# Reshaping a nanobody against Auracyanin-B

The surface this nanobody covers on the plastocyanin-like domain of Auracyanin-B consists of loops and helical segments, rich in leucine, alanine and glycine, with a few acidic residues.

Target sequence: AQTVEVRAAPDALAFAQTSLSLPANTVVRLDFVNQNNLGVQHNWVLVNGGDDVAAAVNTAAQNNADALFVPPPDTPNALAWTAMLNAGESGSVTFRTPAPGTYLYICTFPGHYLAGMKGTLTVTP

Starting nanobody: QLQLVESGGGLVQAGGSMRLSCAASRNVSDFWVGWHRQAPGKQRELVAKIEDDKTKYADSVKGRFTISRDNTKNTVYLQMNSLKVEDTAVYYCAALDFLLGRFYWGQGTQVTVSS

Folding the sequences together gives this model.
């Protein structure tokens, strides 16, 4: 399996990497490192599309406070996600990359997606 | 509780300038603050933000728009220069309280750029 690391930005509500590229139909382990100086929680959520899809997934996550705002497992178009991580924690998710195309990944902690916390995964043929 | 009230919108010719203001009902110096916009039939999009005293901009407005704030007046500004018809939208002031995880919106102000 191919591995890739994404980190939280140290001083902003952001991912340090806002652009990733991975081959299609490939098993990948994504390691998310939530080391930030703000003391804030983050996760990494891959969605099946652009901002229209990301907004819907984020809304579903906001209704899931009991699970720390991780999208419910049956959320349409939520492709892969980490747990919600405290500052200083790391977590991972293993998934199969989708068809070639462009996909967003977002943080679903309340307010963070709206504050601009997103990045783009380019899936190559 | 936080209330945000935008003002300063209106009609402007392409190539012109306009400054939007956002009056906050309390001090927001410790908040994430930003401006979003929503054109008809489009998703609301972040255009500018201040976070930890650093400003960032969407690519579509970089070099033309400037976000700033005046802590003595609890006011956030968006200076918009070299306006294009594509900038026509309702503009919303926004703020995020990190402690509560609560995102606040203003009611919006219409900006219309005519050719």

All structures and binding changes described here are computed, and none has been checked by measurement. Numbering is sequential along each chain and follows no antibody scheme.

Initially, binder Glu51 and Phe98 meet target Leu13, while binder Trp32, Leu96, Phe103 and Trp105 cover target Gly111, Leu114 and Ala115. Each round alters the current lead, the best binder so far, in its CDRs (the variable binding loops).

## Round 1: Glu51Tyr and Asp52Asn

If you try these CDR2 substitutions, what do you anticipate for binding?

Prediction: A large decline.

Binder Glu51 touches target Ala12 and Leu13 and hydrogen-bonds to the Leu13 backbone, while binder Asp52 sits near the like-charged target Asp11. The variant has no reliable placement. Losing the hydrogen bond may outweigh any relief of repulsion, but the two effects cannot be separated.

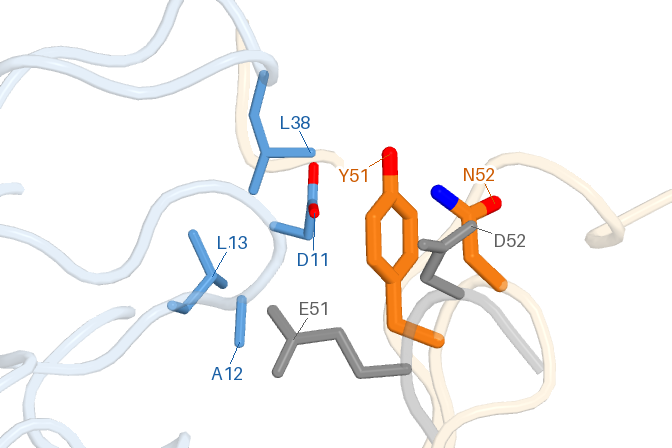
Glu51Tyr and Asp52Asn, with old side chains gray, new ones orange, and target Asp11, Ala12, Leu13 and Leu38 blue. Here and below, any dashes link polar atoms that lie close in one sampled model; the description keeps to bonds found in a majority of the models.

## Round 2: Leu99Ala

Does Leu99Ala in CDR3 raise, lower or preserve binding?

Prediction: It probably lowers it.

Neither side chain holds a steady target contact, but binder Trp105 loses its packing against target Leu114, suggesting an indirect effect.

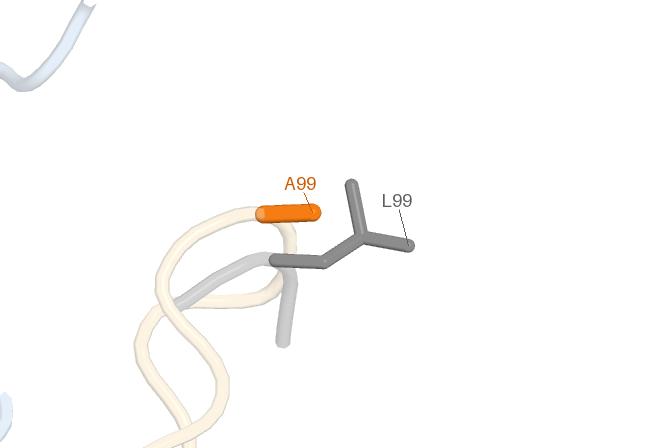
Leu99Ala, with no target residue near enough to draw.

## Round 3: Phe98Trp

Is the Phe98Trp variant predicted to bind more strongly?

Prediction: No, it appears to bind more weakly.

In CDR3, tryptophan keeps the contact with target Leu13 and adds Leu38. However, binder Glu51 stops packing against target Leu13, and binder Leu96 leaves target Gly111. The larger ring may displace its neighbours.

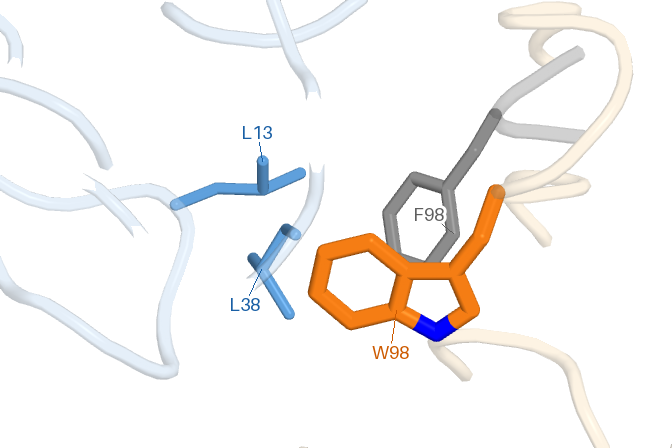
Phe98Trp beside target Leu13 and Leu38.

## Round 4: Lys54Asn and Leu100Lys

Is binding preserved with this pair?

Prediction: Preserved and improved.

Neither position 54 in CDR2 nor position 100 in CDR3 steadily touches the target before or after, so contacts do not explain the gain. Both substitutions enter the current lead.

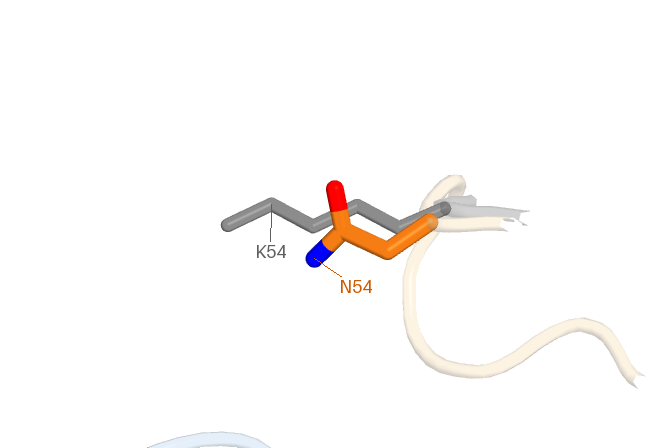
Lys54Asn, with no target residue within drawing range.

## Round 5: Lys49Ser and Phe98Val

What would you expect from shortening these two side chains?

Prediction: A slight improvement.

Serine in CDR2 gives up the lysine's hydrogen bond to the target Ala115 backbone, while valine keeps the phenylalanine's contacts with target Leu13 and Val40. Binder Leu46 gains packing against Ala115, although binder Glu51 loses its packing against Ala12 and Leu13. Valine seems sufficient for this hydrophobic patch, but neither substitution earns separate credit. Both are carried forward.

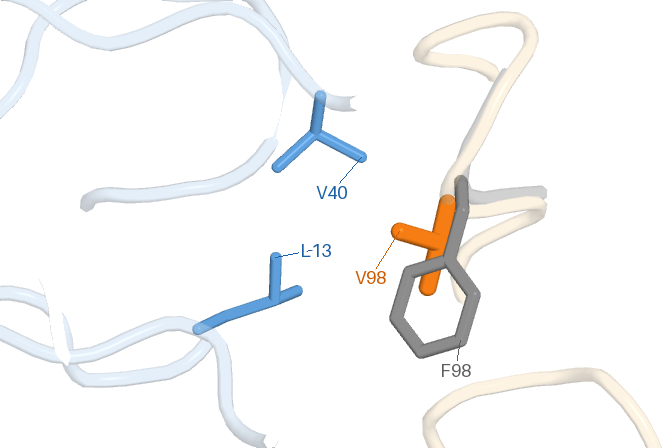
Phe98Val beside target Leu13 and Val40.

## Round 6: Phe103Val

Will Phe103Val raise binding, lower it or leave it unchanged?

Prediction: It lowers it.

This CDR3 ring lies against target Gly111 and Leu114, whereas valine only grazes them and Pro110. Binder Trp32 and His36 gain packing against Leu114, but Trp32 leaves target Leu13. Valine is probably too short to replace the ring.

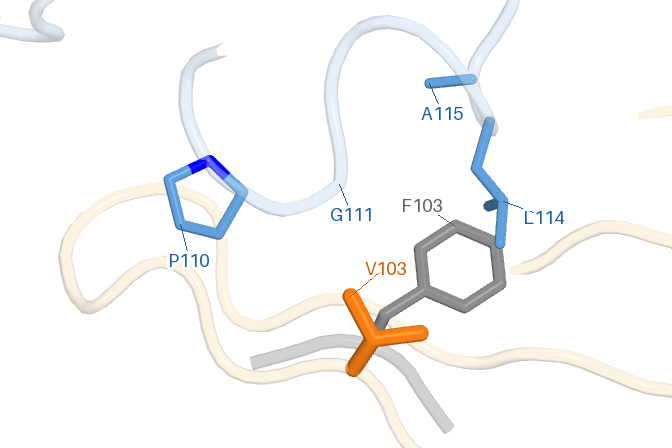
Phe103Val with target Pro110, Gly111, Leu114 and Ala115.

## Round 7: Lys56Phe

Is the Lys56Phe variant expected to bind more tightly?

Prediction: No, it appears to bind far more weakly.

Binder Lys56 in CDR2 only brushes target Ala12 and Ala14, yet the variant cannot be placed with confidence. This edge may favor a flexible, charged side chain, though such light contacts do not explain so large a loss.

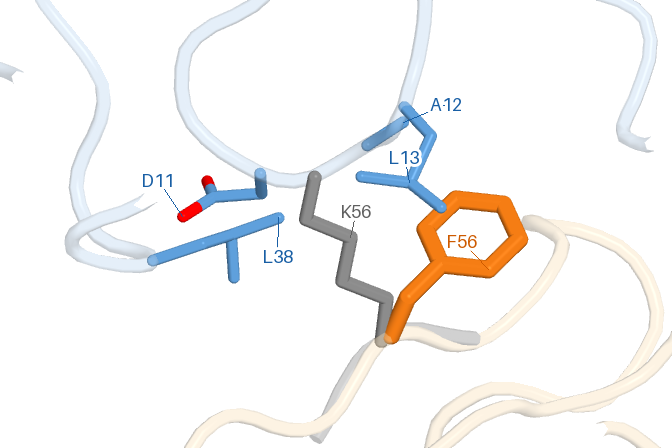
Lys56Phe, with the old binder overlaid on the new pose, near target Asp11, Ala12, Leu13 and Leu38.

## Round 8: Glu51Trp and Val98Phe

Does this variant preserve binding?

Prediction: No, it is greatly reduced.

Position 51 trades its hydrogen bond to the target Leu13 backbone for packing against Leu38. Phenylalanine keeps valine's contacts with target Leu13 and Val40, and binder Gln43 gains contact with target Asp51. The lost hydrogen bond is a plausible cause, though it is not isolated.

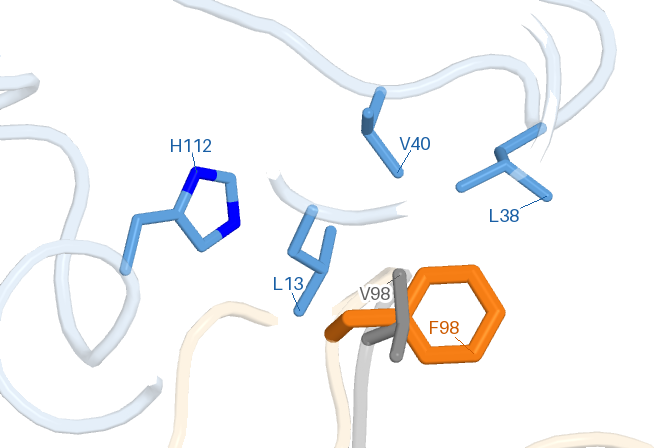
Val98Phe with target Leu13, Leu38, Val40 and His112.

## Round 9: Glu51Lys and Leu99Phe

If you make both substitutions, what happens to binding?

Prediction: A steep decline.

In the current lead, Glu51 bonds to the target Leu13 backbone and Leu99 skims target Leu38, Gly39 and Val40. No dependable arrangement emerges for the variant. Lysine cannot accept a hydrogen bond as glutamate does, but the added ring could also contribute.

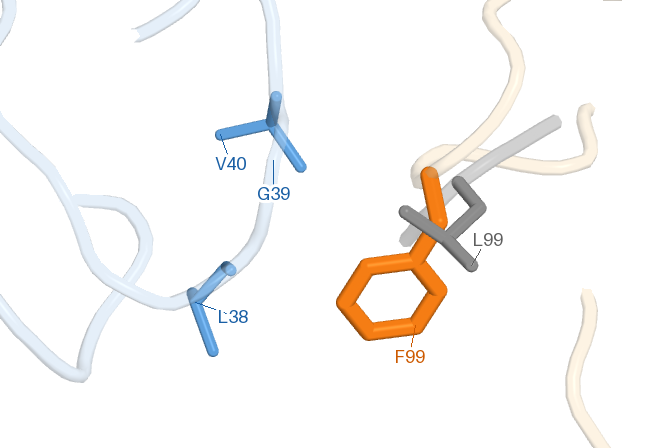
Leu99Phe beside target Leu38, Gly39 and Val40.

## Round 10: Asn54Lys and Val98Phe

Does restoring these starting residues raise, lower or preserve binding?

Prediction: It lowers it slightly.

Either residue at 54 makes only glancing contact with target Asp11. Phenylalanine adds target Leu38 to Leu13 and Val40, but binder Trp32 loses Leu13 and binder Leu46 loses target Ala115. As in round 3, bulk at 98 may cost contacts elsewhere.

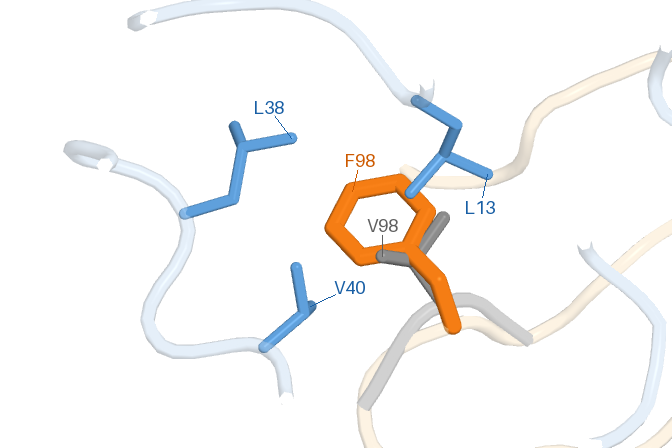
Val98Phe with target Leu13, Leu38 and Val40.

## Round 11: Trp32Ile and Val98Phe

Is this variant predicted to bind more strongly?

Prediction: No, it appears much weaker.

Binder Trp32 in CDR1 spans target Leu13 and Ala115, and binder Val98 meets Leu13 and Val40. The variant's position on the target is uncertain. Because the round 10 pair containing Val98Phe costs little, suspicion falls on losing the broad tryptophan ring.

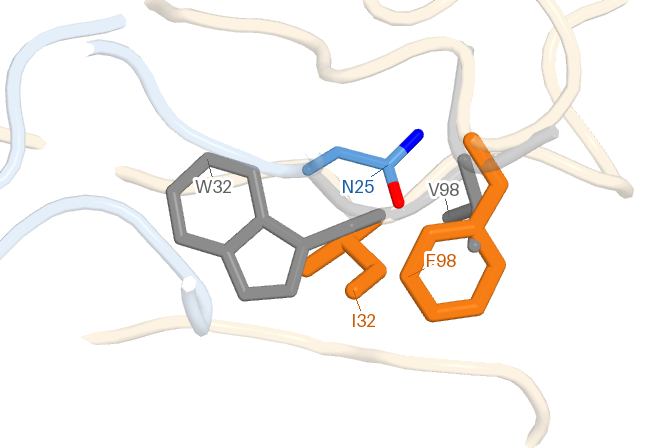
Val98Phe and Trp32Ile, with the old binder overlaid on the new pose and target Asn25 drawn.

## Round 12: Leu99Trp

Is binding preserved in the Leu99Trp variant?

Prediction: No, it is reduced.

Leucine lightly touches target Leu38, Gly39 and Val40. Tryptophan rests against the first two, but binder framework residue Gln43 loses its packing against target Asp52. The bulky ring may shift how the nanobody sits.

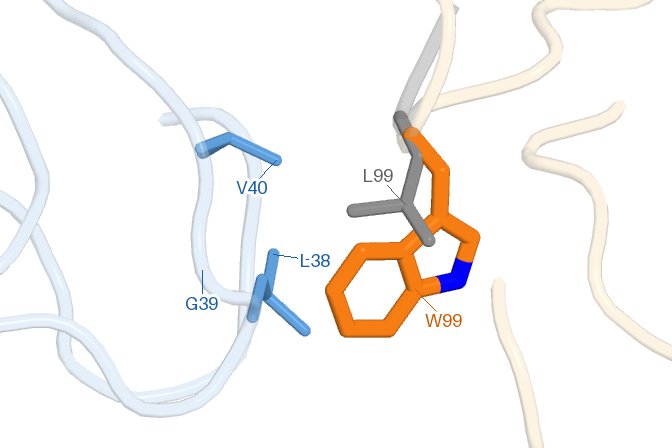
Leu99Trp beside target Leu38, Gly39 and Val40.

## Round 13: Phe103Leu

What outcome do you anticipate from Phe103Leu?

Prediction: A large decline in binding.

Leucine keeps target Leu114 but loses Gly111. Binder Trp105 also leaves Leu114, although binder Leu99 gains target Gly39. Together with round 6, this suggests that a flat ring covers the exposed backbone at Gly111 better than a branched side chain does.

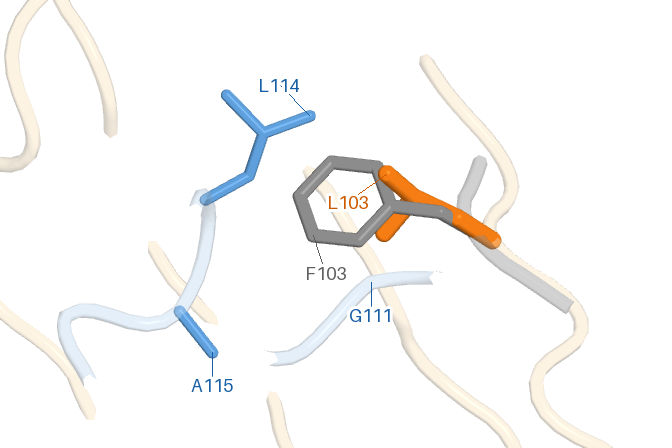
Phe103Leu with target Gly111, Leu114 and Ala115.

## Round 14: Glu51Ser and Leu96Ala

Do these substitutions raise, lower or preserve binding?

Prediction: They lower it sharply.

Binder Glu51 bonds to the target Leu13 backbone, while Leu96 in CDR3 contacts target Leu13 and Gly111. The variant has no convincing fit. Both replacements may be too short to reach, and either could be responsible.

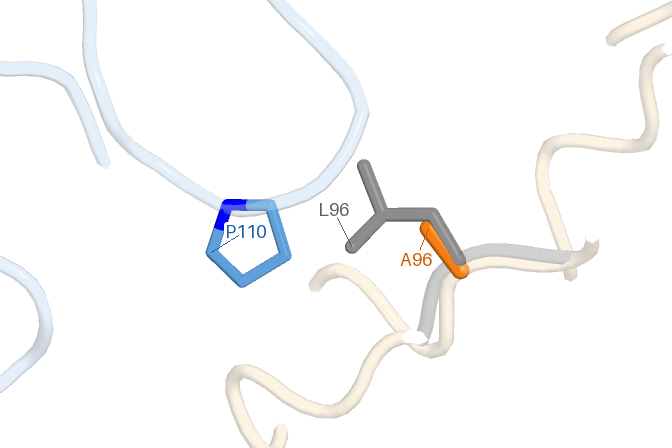
Leu96Ala, with the old binder overlaid on the new pose and target Pro110 drawn.

## Round 15: Phe31Leu

Is the Phe31Leu variant predicted to bind more strongly?

Prediction: Yes, it appears to.

Neither residue at this CDR1 position steadily contacts the target. Elsewhere, the binder Val98 backbone gains a hydrogen bond to target His112, and binder Leu99 settles against target Gly39 and Val40, although binder Trp32 leaves Leu13. The substitution may let CDR3 seat differently, and it joins the current lead.

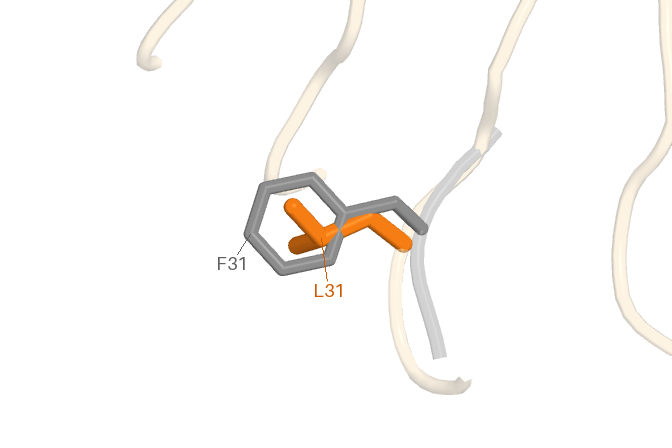
Phe31Leu, with no target residue close enough to show.

## Round 16: Leu99Trp

Is binding preserved with Leu99Trp now that the binder carries Leu31?

Prediction: No, it is greatly reduced.

Packing at 99 moves from target Gly39 and Val40 to Leu38 and Gly39. Binder Trp32 and Leu96 gain target Leu13, but two hydrogen bonds disappear: binder Gln43 to target Asp52, and binder Val98 to target His112. The extra packing apparently cannot repay that loss.

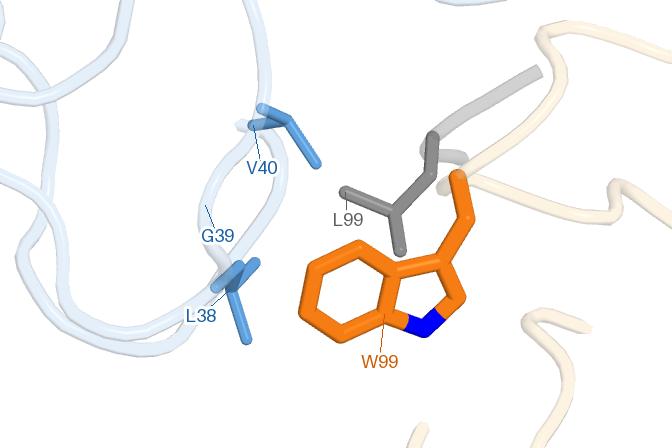
Leu99Trp with target Leu38, Gly39 and Val40.

## Round 17: Trp32Arg and Leu99Ala

If you try these together, how should binding respond?

Prediction: With a large decline.

In the current lead, Trp32 covers target Ala115, and Leu99 meets target Gly39 and Val40. The variant lacks a trustworthy placement. Charged arginine may suit the nonpolar patch poorly, though this pair alone cannot assign the cause.

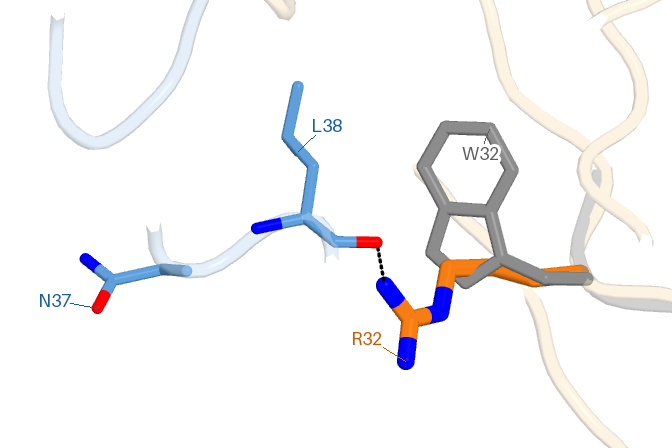
Trp32Arg, with the old binder overlaid on the new pose, near target Asn37 and Leu38.

## Round 18: Leu99Ala

Does Leu99Ala alone raise, lower or preserve the current lead's binding?

Prediction: It raises it.

Leucine's packing against target Gly39 and Val40 gives way to faint contact with those residues and Phe109, which does not itself explain the gain. Since the same substitution probably hurts in round 2, its benefit seems to depend on the intervening changes. The result also points to Trp32Arg as the problem in round 17. Alanine is kept.

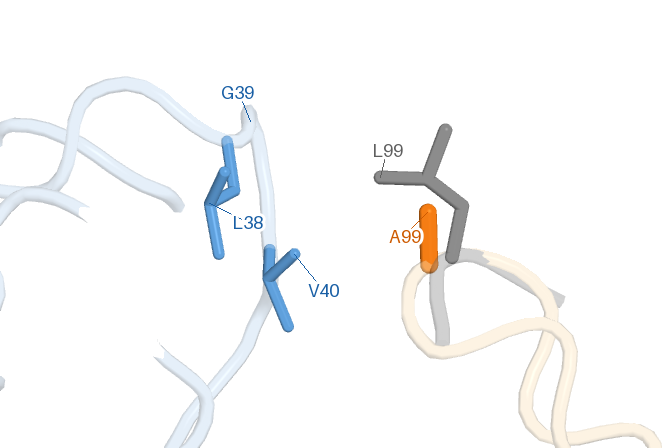
Leu99Ala beside target Leu38, Gly39 and Val40.

## What this target wants from a binder

The best design carries Phe31Leu, Lys49Ser, Lys54Asn, Phe98Val, Leu99Ala and Leu100Lys. It is predicted to bind far better than the starting nanobody, with a confidently modelled interface.

Final nanobody: QLQLVESGGGLVQAGGSMRLSCAASRNVSDLWVGWHRQAPGKQRELVASIEDDNTKYADSVKGRFTISRDNTKNTVYLQMNSLKVEDTAVYYCAALDVAKGRFYWGQGTQVTVSS

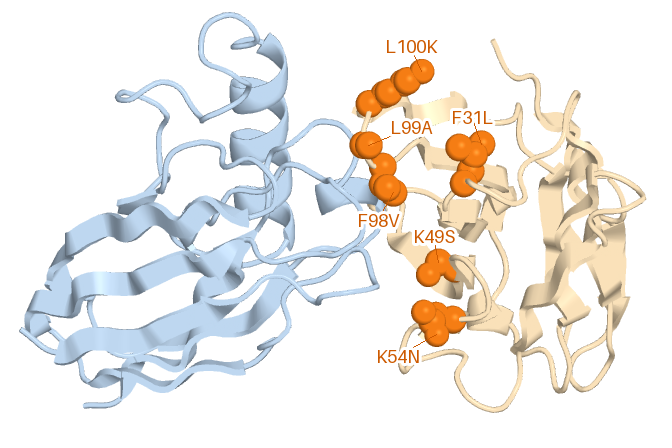
The final complex, with the target pale blue, the binder pale orange and side chains that differ from the start as orange spheres.

The predictions favor hydrophobic cover over target Gly111, Leu114 and Ala115. Binder Phe103 has the clearest support for needing an aromatic ring, followed by Trp32, while Leu46, Leu96 and Trp105 complete the patch. Framework His36 adds a hydrogen bond to the target Leu114 backbone, and Gln43 rests against target Asp52.

Around target Leu13, they favor a hydrogen-bonding glutamate at binder position 51, although every replacement there comes with another substitution. A compact valine suits position 98, packing against Leu13 while its backbone bonds to target His112. Leucine is favored at binder position 31, away from direct contact, and in that setting so is alanine at 99.

The predictions argue against tryptophan at 98 or 99, phenylalanine at 56, and smaller aliphatic residues at 103. On this surface, they tend to favor keeping the existing packing and hydrogen bonds over adding bulk to reach target Leu38.